# Side-chain swaps in a minibinder for integration host factor subunit beta

The starting design is a 63-residue, three-helix minibinder set against bacterial integration host factor subunit beta. Nothing here is measured: every structure and outcome is a prediction.

Target: MTKADIVNEIAQKTGREKKAVTECVEAFMETVTEELARGGRIELRDFGNFMVKERAAKVGRNPATGTVVNIAARKMPVFKPSKSLKDKVQN

Starting design: PSPAEARRLLRNWLANVFIAIVLRAEHGDLRRAKQVLSDGANEFARAGNFDAAESSRETIEAI

Computed backbone of the complex, before any changes:
Amino acid sequence: MTKADIVNEIAQKTGREKKAVTECVEAFMETVTEELARGGRIELRDFGNFMVKERAAKVGRNPATGTVVNIAARKMPVFKPSKSLKDKVQN
Amino acid sequence: PSPAEARRLLRNWLANVFIAIVLRAEHGDLRRAKQVLSDGANEFARAGNFDAAESSRETIEAI
């Protein structure tokens, strides 16, 4: 499944034109991306939370080459599903 | 990594999460949901973004 497939399903569910759905989906993703890029968080009730965790600088190794890699302090994007979403994905 | 490249990787990570959730929750397709996240994790690792790769693998365990 791709973004285009998601757009098609939304258009079918809502009866809206695919162009309009595409614009909304793209705007939504850009809004979330911009918020995370500035270190904010997005809370979507009954879906989950998007947030950024800070990670300290560390020394690692490339497992393919064994080469030492210095990893700068950086920010890691995280998604934590809500309880209701976790309940939905149970078999 | 450039600011533009970093923004593109973040957007790709976000897209993978949404696609995997739809596959799992709407279609009941756990296998394909895990595959999307796993393929994304490998792509991030090849690009040197090990945190996005780790985050993707953590999401696999949550679904």

The binder's first helix supplies most of the interface, laying nonpolar side chains across the target's helices and strands, including target Phe47, Phe50 and Phe79. Its third helix runs beside the target strand from Arg74 to Pro81. Each design below is compared with its parent, the best design up to that point, and every swap is in the binder.

## Ala15→Glu

Ala15, in the first helix, only grazes target Met29. What does a longer, charged side chain do here?

Result: The design is predicted to bind far more tightly and becomes the parent. Glu15 only brushes target Lys3 and Met29, but binder Arg11 gains a salt bridge to target Glu26 and contact with Met29. The benefit may be partly indirect, through the positioning of this neighbour.

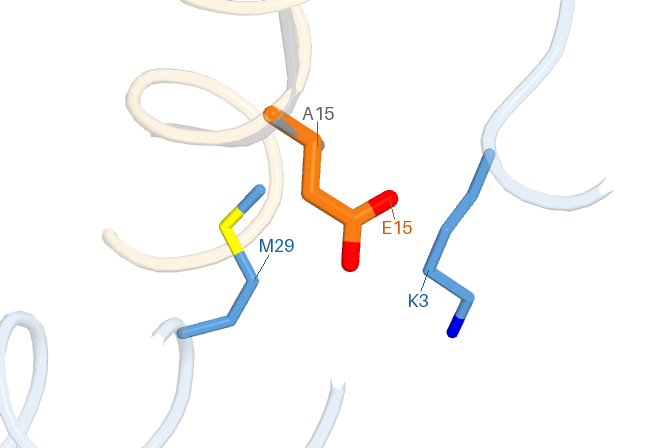
Ala15→Glu beside target Lys3 and Met29, with the old side chain gray, the new one orange and target residues blue. The close-ups each come from a single predicted structure, whose polar contacts are dashed; only those that persist from model to model count as bonds in the text.

## Trp13→Phe

Trp13, in the first helix, rests against target Phe50, Pro77, Val78 and Phe79. Can a smaller aromatic ring take its place?

Result: The modelled interaction gets much weaker, and the parent stays. No reliable binding arrangement emerges, so there are no new contacts to inspect. This particular parent seems to depend on tryptophan's broad ring system.

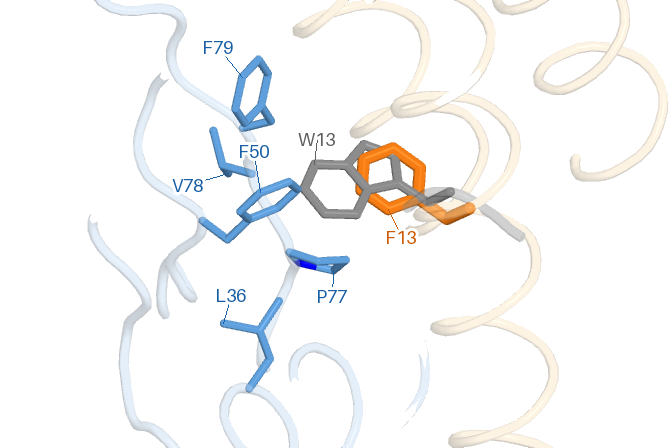
Trp13→Phe with target Leu36, Phe50, Pro77, Val78 and Phe79.

## Trp13→Ile

What if the same tryptophan, lying against target Phe50 and Pro77 through Phe79, gives way to a branched aliphatic side chain?

Result: This design scores far below the parent, so Trp13 remains. Again the binder cannot be placed with confidence, which suggests that hydrophobic character alone is not enough here.

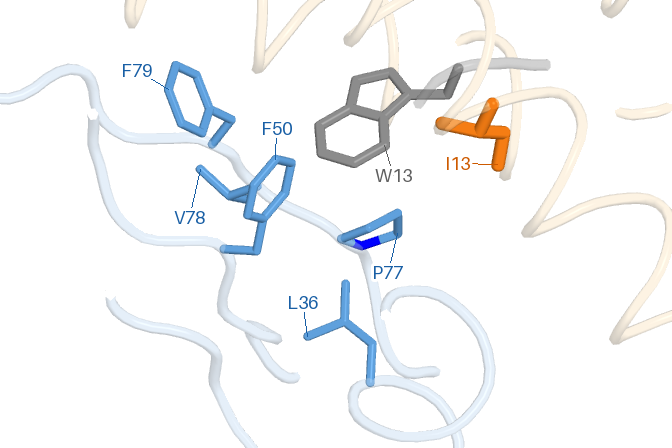
Trp13→Ile with target Leu36, Phe50, Pro77, Val78 and Phe79.

## Ala45→Glu

Ala45 sits in the second helix and has no lasting contact with the target. Does glutamate there make a difference?

Result: The design is expected to be a stronger binder, and Glu45 is carried forward. It makes no consistent target contact either, so the contacts do not explain the gain.

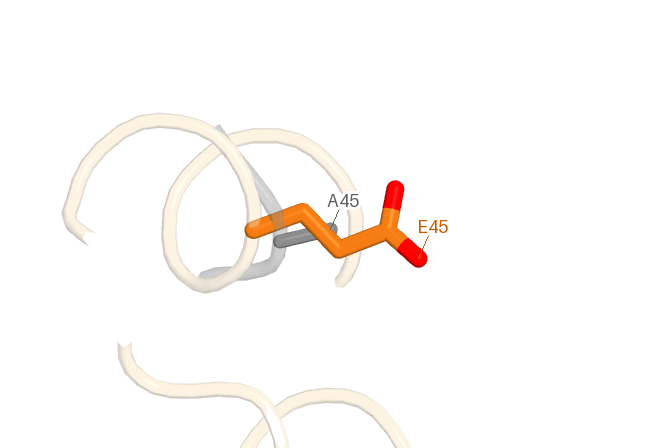
Ala45→Glu, with no target residue near enough to draw.

## Leu14→Val

Leu14, in the first helix, presses against target Met29, Val32 and Phe50. How does valine, one carbon smaller, fare?

Result: The modelled interaction gets stronger, making this the new parent. Val14 itself keeps only target Val32, but its neighbours gain: binder Arg11 meets target Thr33, binder Trp13 meets target Leu36, and binder Glu15 settles against target Met29. A smaller side chain probably lets the helix seat more closely.

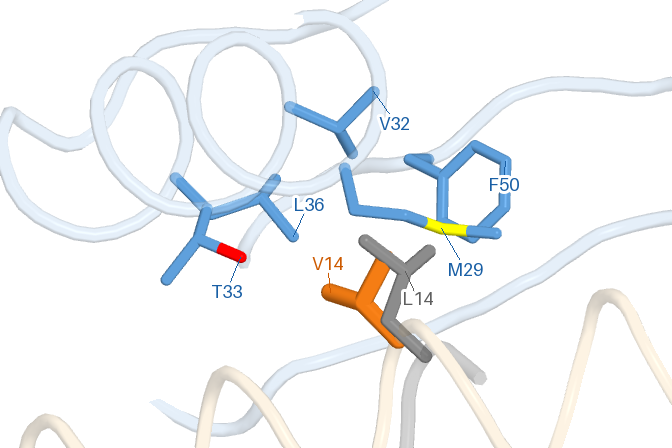
Leu14→Val among target Met29, Val32, Thr33, Leu36 and Phe50.

## Glu15→Val

Glu15 now lies against target Met29 and Lys3, forming a salt bridge with the lysine while sitting near the like charge of target Glu26. What happens with a short, nonpolar replacement?

Result: The design is predicted to bind more weakly, and Glu15 stays. Val15 retains target Met29 but loses Lys3, and binder Arg11 loses its hold on target Glu26 and Met29. Valine may lack the reach to support this cluster, and its branching near the backbone is less suited to a helix.

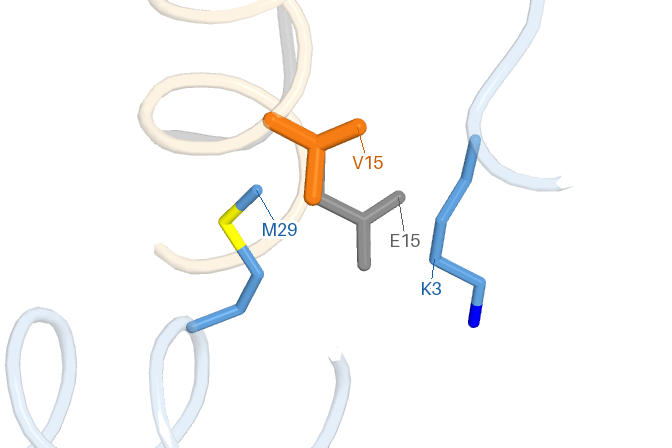
Glu15→Val beside target Lys3 and Met29.

## Arg7→Lys and Arg24→Leu

These arginines lie toward opposite ends of the first helix. Arg7 touches target Thr33, Glu34 and Ala37, while Arg24 leans on target Val89 and hydrogen-bonds to its backbone. What comes of swapping both?

Result: The pair scores above the parent, and both swaps are kept. Lys7 forms salt bridges with target Glu30 and Glu34, and Leu24 nestles against target Leu85 and Val89. Nearby contacts shift: binder Ala25 reaches target Phe47, for example, while binder Arg11 and Glu15 lose their salt bridges to target Glu30 and Lys3, respectively. Each new side chain appears to suit its patch, one acidic and one nonpolar, but neither can be credited alone.

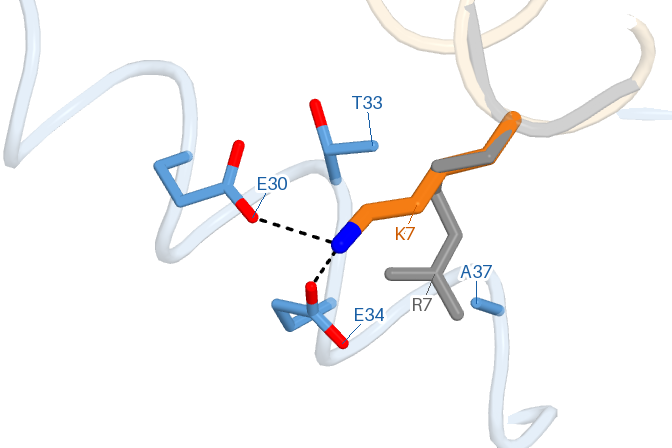
Arg7→Lys with target Glu30, Thr33, Glu34 and Ala37.

## Arg11→Thr and Leu30→Tyr

Arg11 stretches from the first helix over target Met29 and Thr33, near the positive charge of target Lys3. Leu30, in the second helix, touches target Val89. How does shortening one and enlarging the other play out?

Result: A much weaker binder is expected, and neither swap is kept. Tyr30 still meets target Val89, but Thr11 scarcely reaches target Thr33, and binder Lys7 loses target Thr33 and Glu34. A new salt bridge from binder Glu58 to target Arg55 does not compensate. Lost packing around position 11 is a plausible cause, though the tyrosine may contribute.

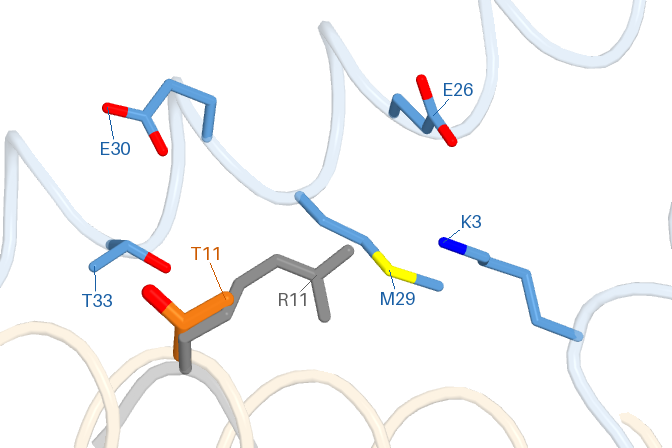
Arg11→Thr with target Lys3, Glu26, Met29, Glu30 and Thr33.

## Trp13→Phe and Val17→Thr

Trp13 now contacts target Leu36, Phe50 and Pro77 through Phe79. Val17, a helical turn along, touches target Phe50 and Phe79. What does phenylalanine do in this parent, with threonine beside it?

Result: The design scores about level with the parent, which stays. Phe13 keeps target Phe50, Pro77 and Val78, Thr17 preserves valine's contacts, and binder Arg11 and Glu15 regain salt bridges to target Glu30 and Lys3. Phenylalanine's cost evidently depends on context, though whether Thr17 or the intervening swaps make it tolerable is unresolved.

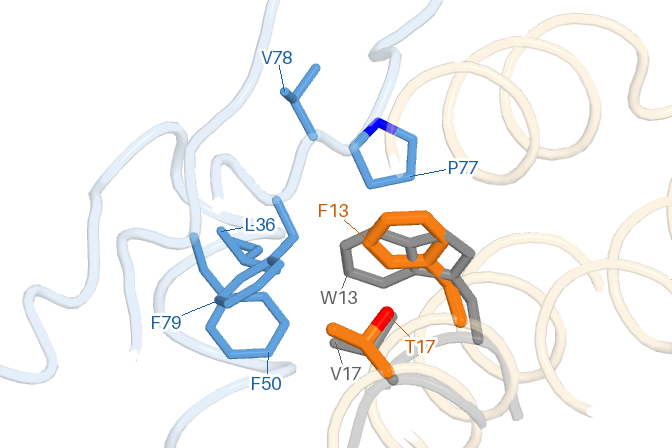
Trp13→Phe and Val17→Thr with target Leu36, Phe50, Pro77, Val78 and Phe79.

## Glu54→Leu

Glu54, in the third helix, forms a salt bridge with target Arg55 and lies against target Met76. Does its charge matter?

Result: Predicted binding is essentially unchanged, and the parent keeps Glu54. Leu54 holds target Met76 without the salt bridge. That pairing may be worth little, as is common when water competes for charged groups.

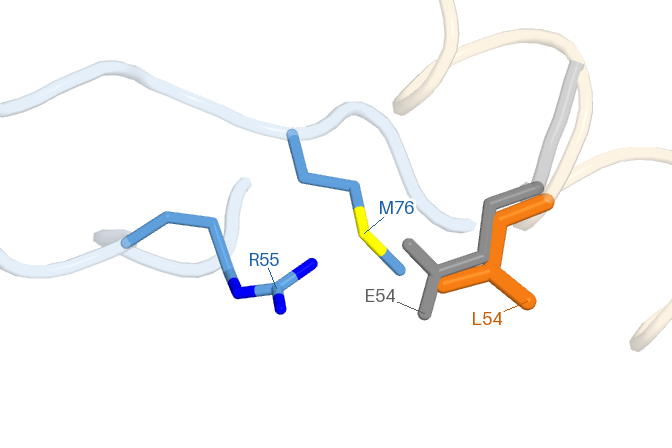
Glu54→Leu beside target Arg55 and Met76.

## Val14→Ile

In the current parent, Val14 fits against target Met29, Val32 and Thr33. What does adding one carbon do?

Result: The modelled interaction gets weaker, so Val14 stays. Ile14 touches target Val32, Thr33 and Leu36, while binder Trp13 loses Leu36. Although binder Arg11 and Glu15 recover salt bridges, the extra bulk seems to crowd the site, consistent with valine's advantage over leucine.

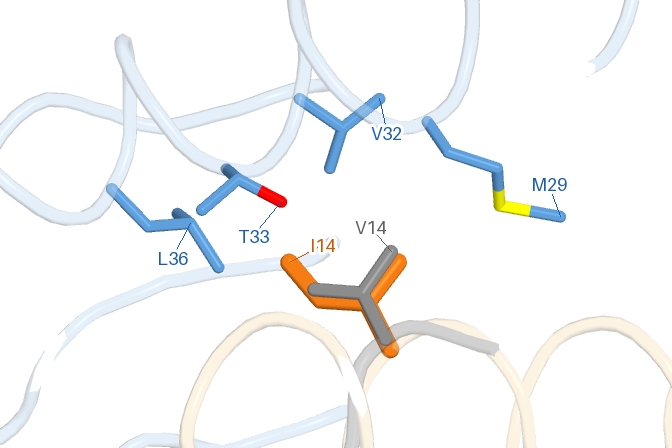
Val14→Ile among target Met29, Val32, Thr33 and Leu36.

## Glu26→Gln and Ser55→Thr

Binder Glu26, late in the first helix, forms a salt bridge with target Lys13. Ser55, in the third, touches target Met76 and hydrogen-bonds to the backbone of target Pro77. How do two conservative swaps add up?

Result: Together they score below the parent and are set aside. Gln26 makes a hydrogen bond in place of the salt bridge. Thr55 keeps the bond to target Pro77, but binder Thr59 loses its bond to the backbone of target Phe79, and binder Trp13 loses target Leu36. The missing charge, the added methyl group or both could be responsible.

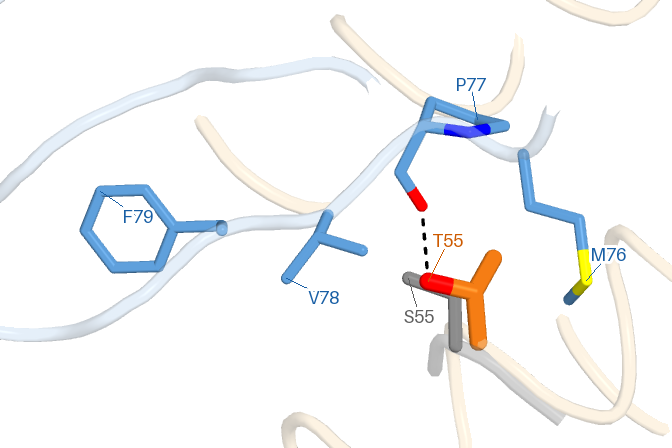
Ser55→Thr along target Met76, Pro77, Val78 and Phe79.

## His27→Lys and Thr59→Ile

His27, at the end of the first helix, touches target Met1 and hydrogen-bonds to target Glu9. Thr59, in the third, bonds to the backbone of target Phe79. What follows if the first becomes charged and the second nonpolar?

Result: The modelled interaction holds about steady, and the parent is retained. Lys27 keeps target Met1 and forms a salt bridge with Glu9, while Ile59 trades the hydrogen bond for packing against target Phe79. Both swaps may be neutral, or their effects may cancel.

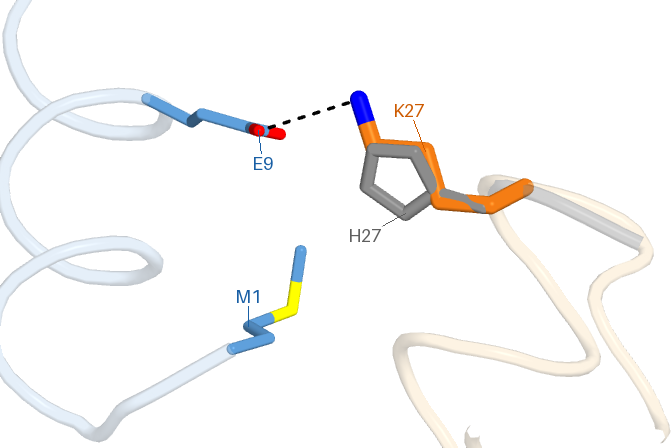
His27→Lys beside target Met1 and Glu9.

## Glu15→Ala and His27→Gly

Glu15 rests on target Lys3 and Met29, and His27 engages target Met1 and Glu9. What happens when both first-helix side chains are trimmed?

Result: The design is predicted to bind far more weakly and is dropped. Ala15 only skims target Met29, Gly27 has no stable contact, and binder Lys7, Arg11 and Thr59 also lose contacts. The earlier comparison of alanine with glutamate implicates position 15, and glycine may add to the loss by loosening the helix end.

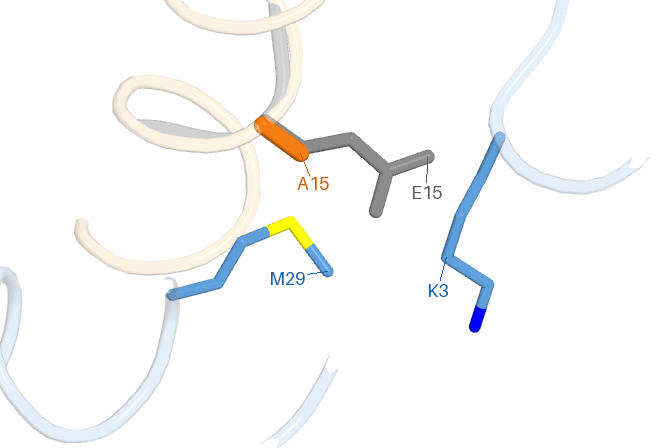
Glu15→Ala beside target Lys3 and Met29.

## Ile63→Asp

Ile63, the binder's last residue, sits just beyond the third helix against target Pro81. How does an acid fare at the chain's end?

Result: It scores far below the parent, and Ile63 stays. Asp63 makes only glancing contact with target Pro81 and Gln90. Binder Lys7, Ile21 and Leu24 lose target Thr33, Phe50 and Leu85, respectively, suggesting that a nonpolar terminal residue helps seat the whole binder.

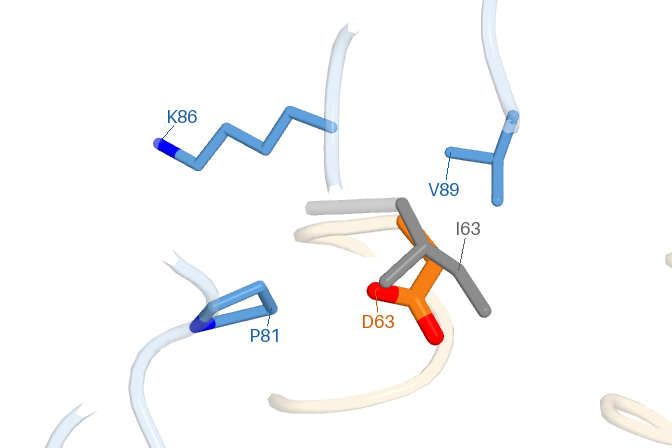
Ile63→Asp with target Pro81, Lys86 and Val89.

## Asp51→Pro

Asp51, early in the third helix, touches target Met76 and forms a salt bridge with target Arg74. What does proline do here?

Result: An about equally strong binder is expected, and Asp51 is retained. Pro51 touches both target residues, while binder Glu54 shifts its salt bridge from target Arg55 to Arg74 and binder Glu58 takes up Arg55. These neighbours probably compensate, and proline is often tolerated near the start of a helix.

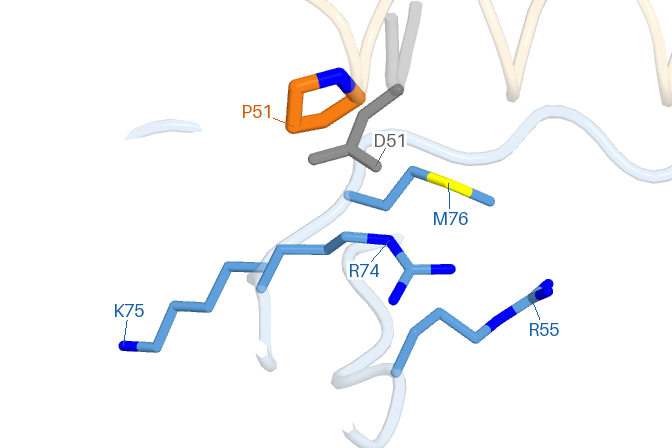
Asp51→Pro with target Arg55, Arg74, Lys75 and Met76.

## Glu15→Lys

Glu15 lies against target Lys3 and Met29. What if its charge is reversed?

Result: Predicted binding stays about the same, and the parent stands. Lys15 keeps target Met29, while binder Arg11 leaves Met29 and pairs with target Glu30. Taken with alanine and valine, this suggests that position 15 needs length more than a particular charge.

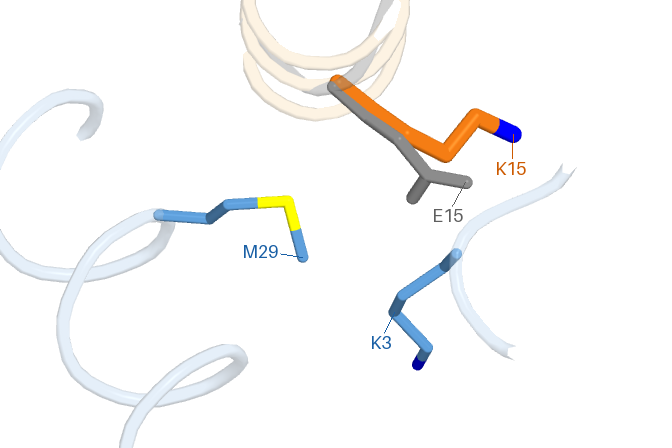
Glu15→Lys beside target Lys3 and Met29.

## The best design and what the target wants

The best design combines Arg7→Lys, Leu14→Val, Ala15→Glu, Arg24→Leu and Ala45→Glu. It is predicted to bind far more tightly than the start, with a confidently modelled interface.

Final design: PSPAEAKRLLRNWVENVFIAIVLLAEHGDLRRAKQVLSDGANEFERAGNFDAAESSRETIEAI

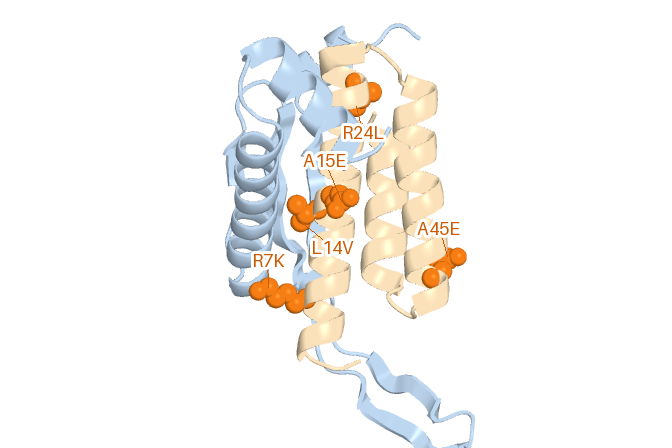
The final complex, with the target pale blue, the binder pale orange and side chains that differ from the start as orange spheres.

The predictions favor a first helix with a continuous nonpolar face, built from binder Leu10, Trp13, Val14, Val17, Phe18, Ile19, Ile21 and Val22. Tryptophan is the safest choice at 13, where phenylalanine is tolerated in only one of two settings. Position 14 does best with compact valine, and position 15 with a long polar side chain, glutamate or lysine, that reaches target Met29.

Around this core, they favor binder Lys7 by target Glu30 and Glu34 together with binder Leu24 by target Leu85 and Val89, plus nonpolar Ile63 against target Pro81. Binder Glu45 helps for reasons the contacts do not show. Binder Arg11, Glu26, Leu30, Ser55 and a side chain at 27 that reaches target Glu9 look worth keeping, though the evidence comes only from paired swaps. The salt bridges at binder positions 51 and 54 appear individually replaceable.

The changes to avoid in the binder, on these predictions, are isoleucine at 13, extra bulk at 14, a short side chain at 15 and aspartate at 63.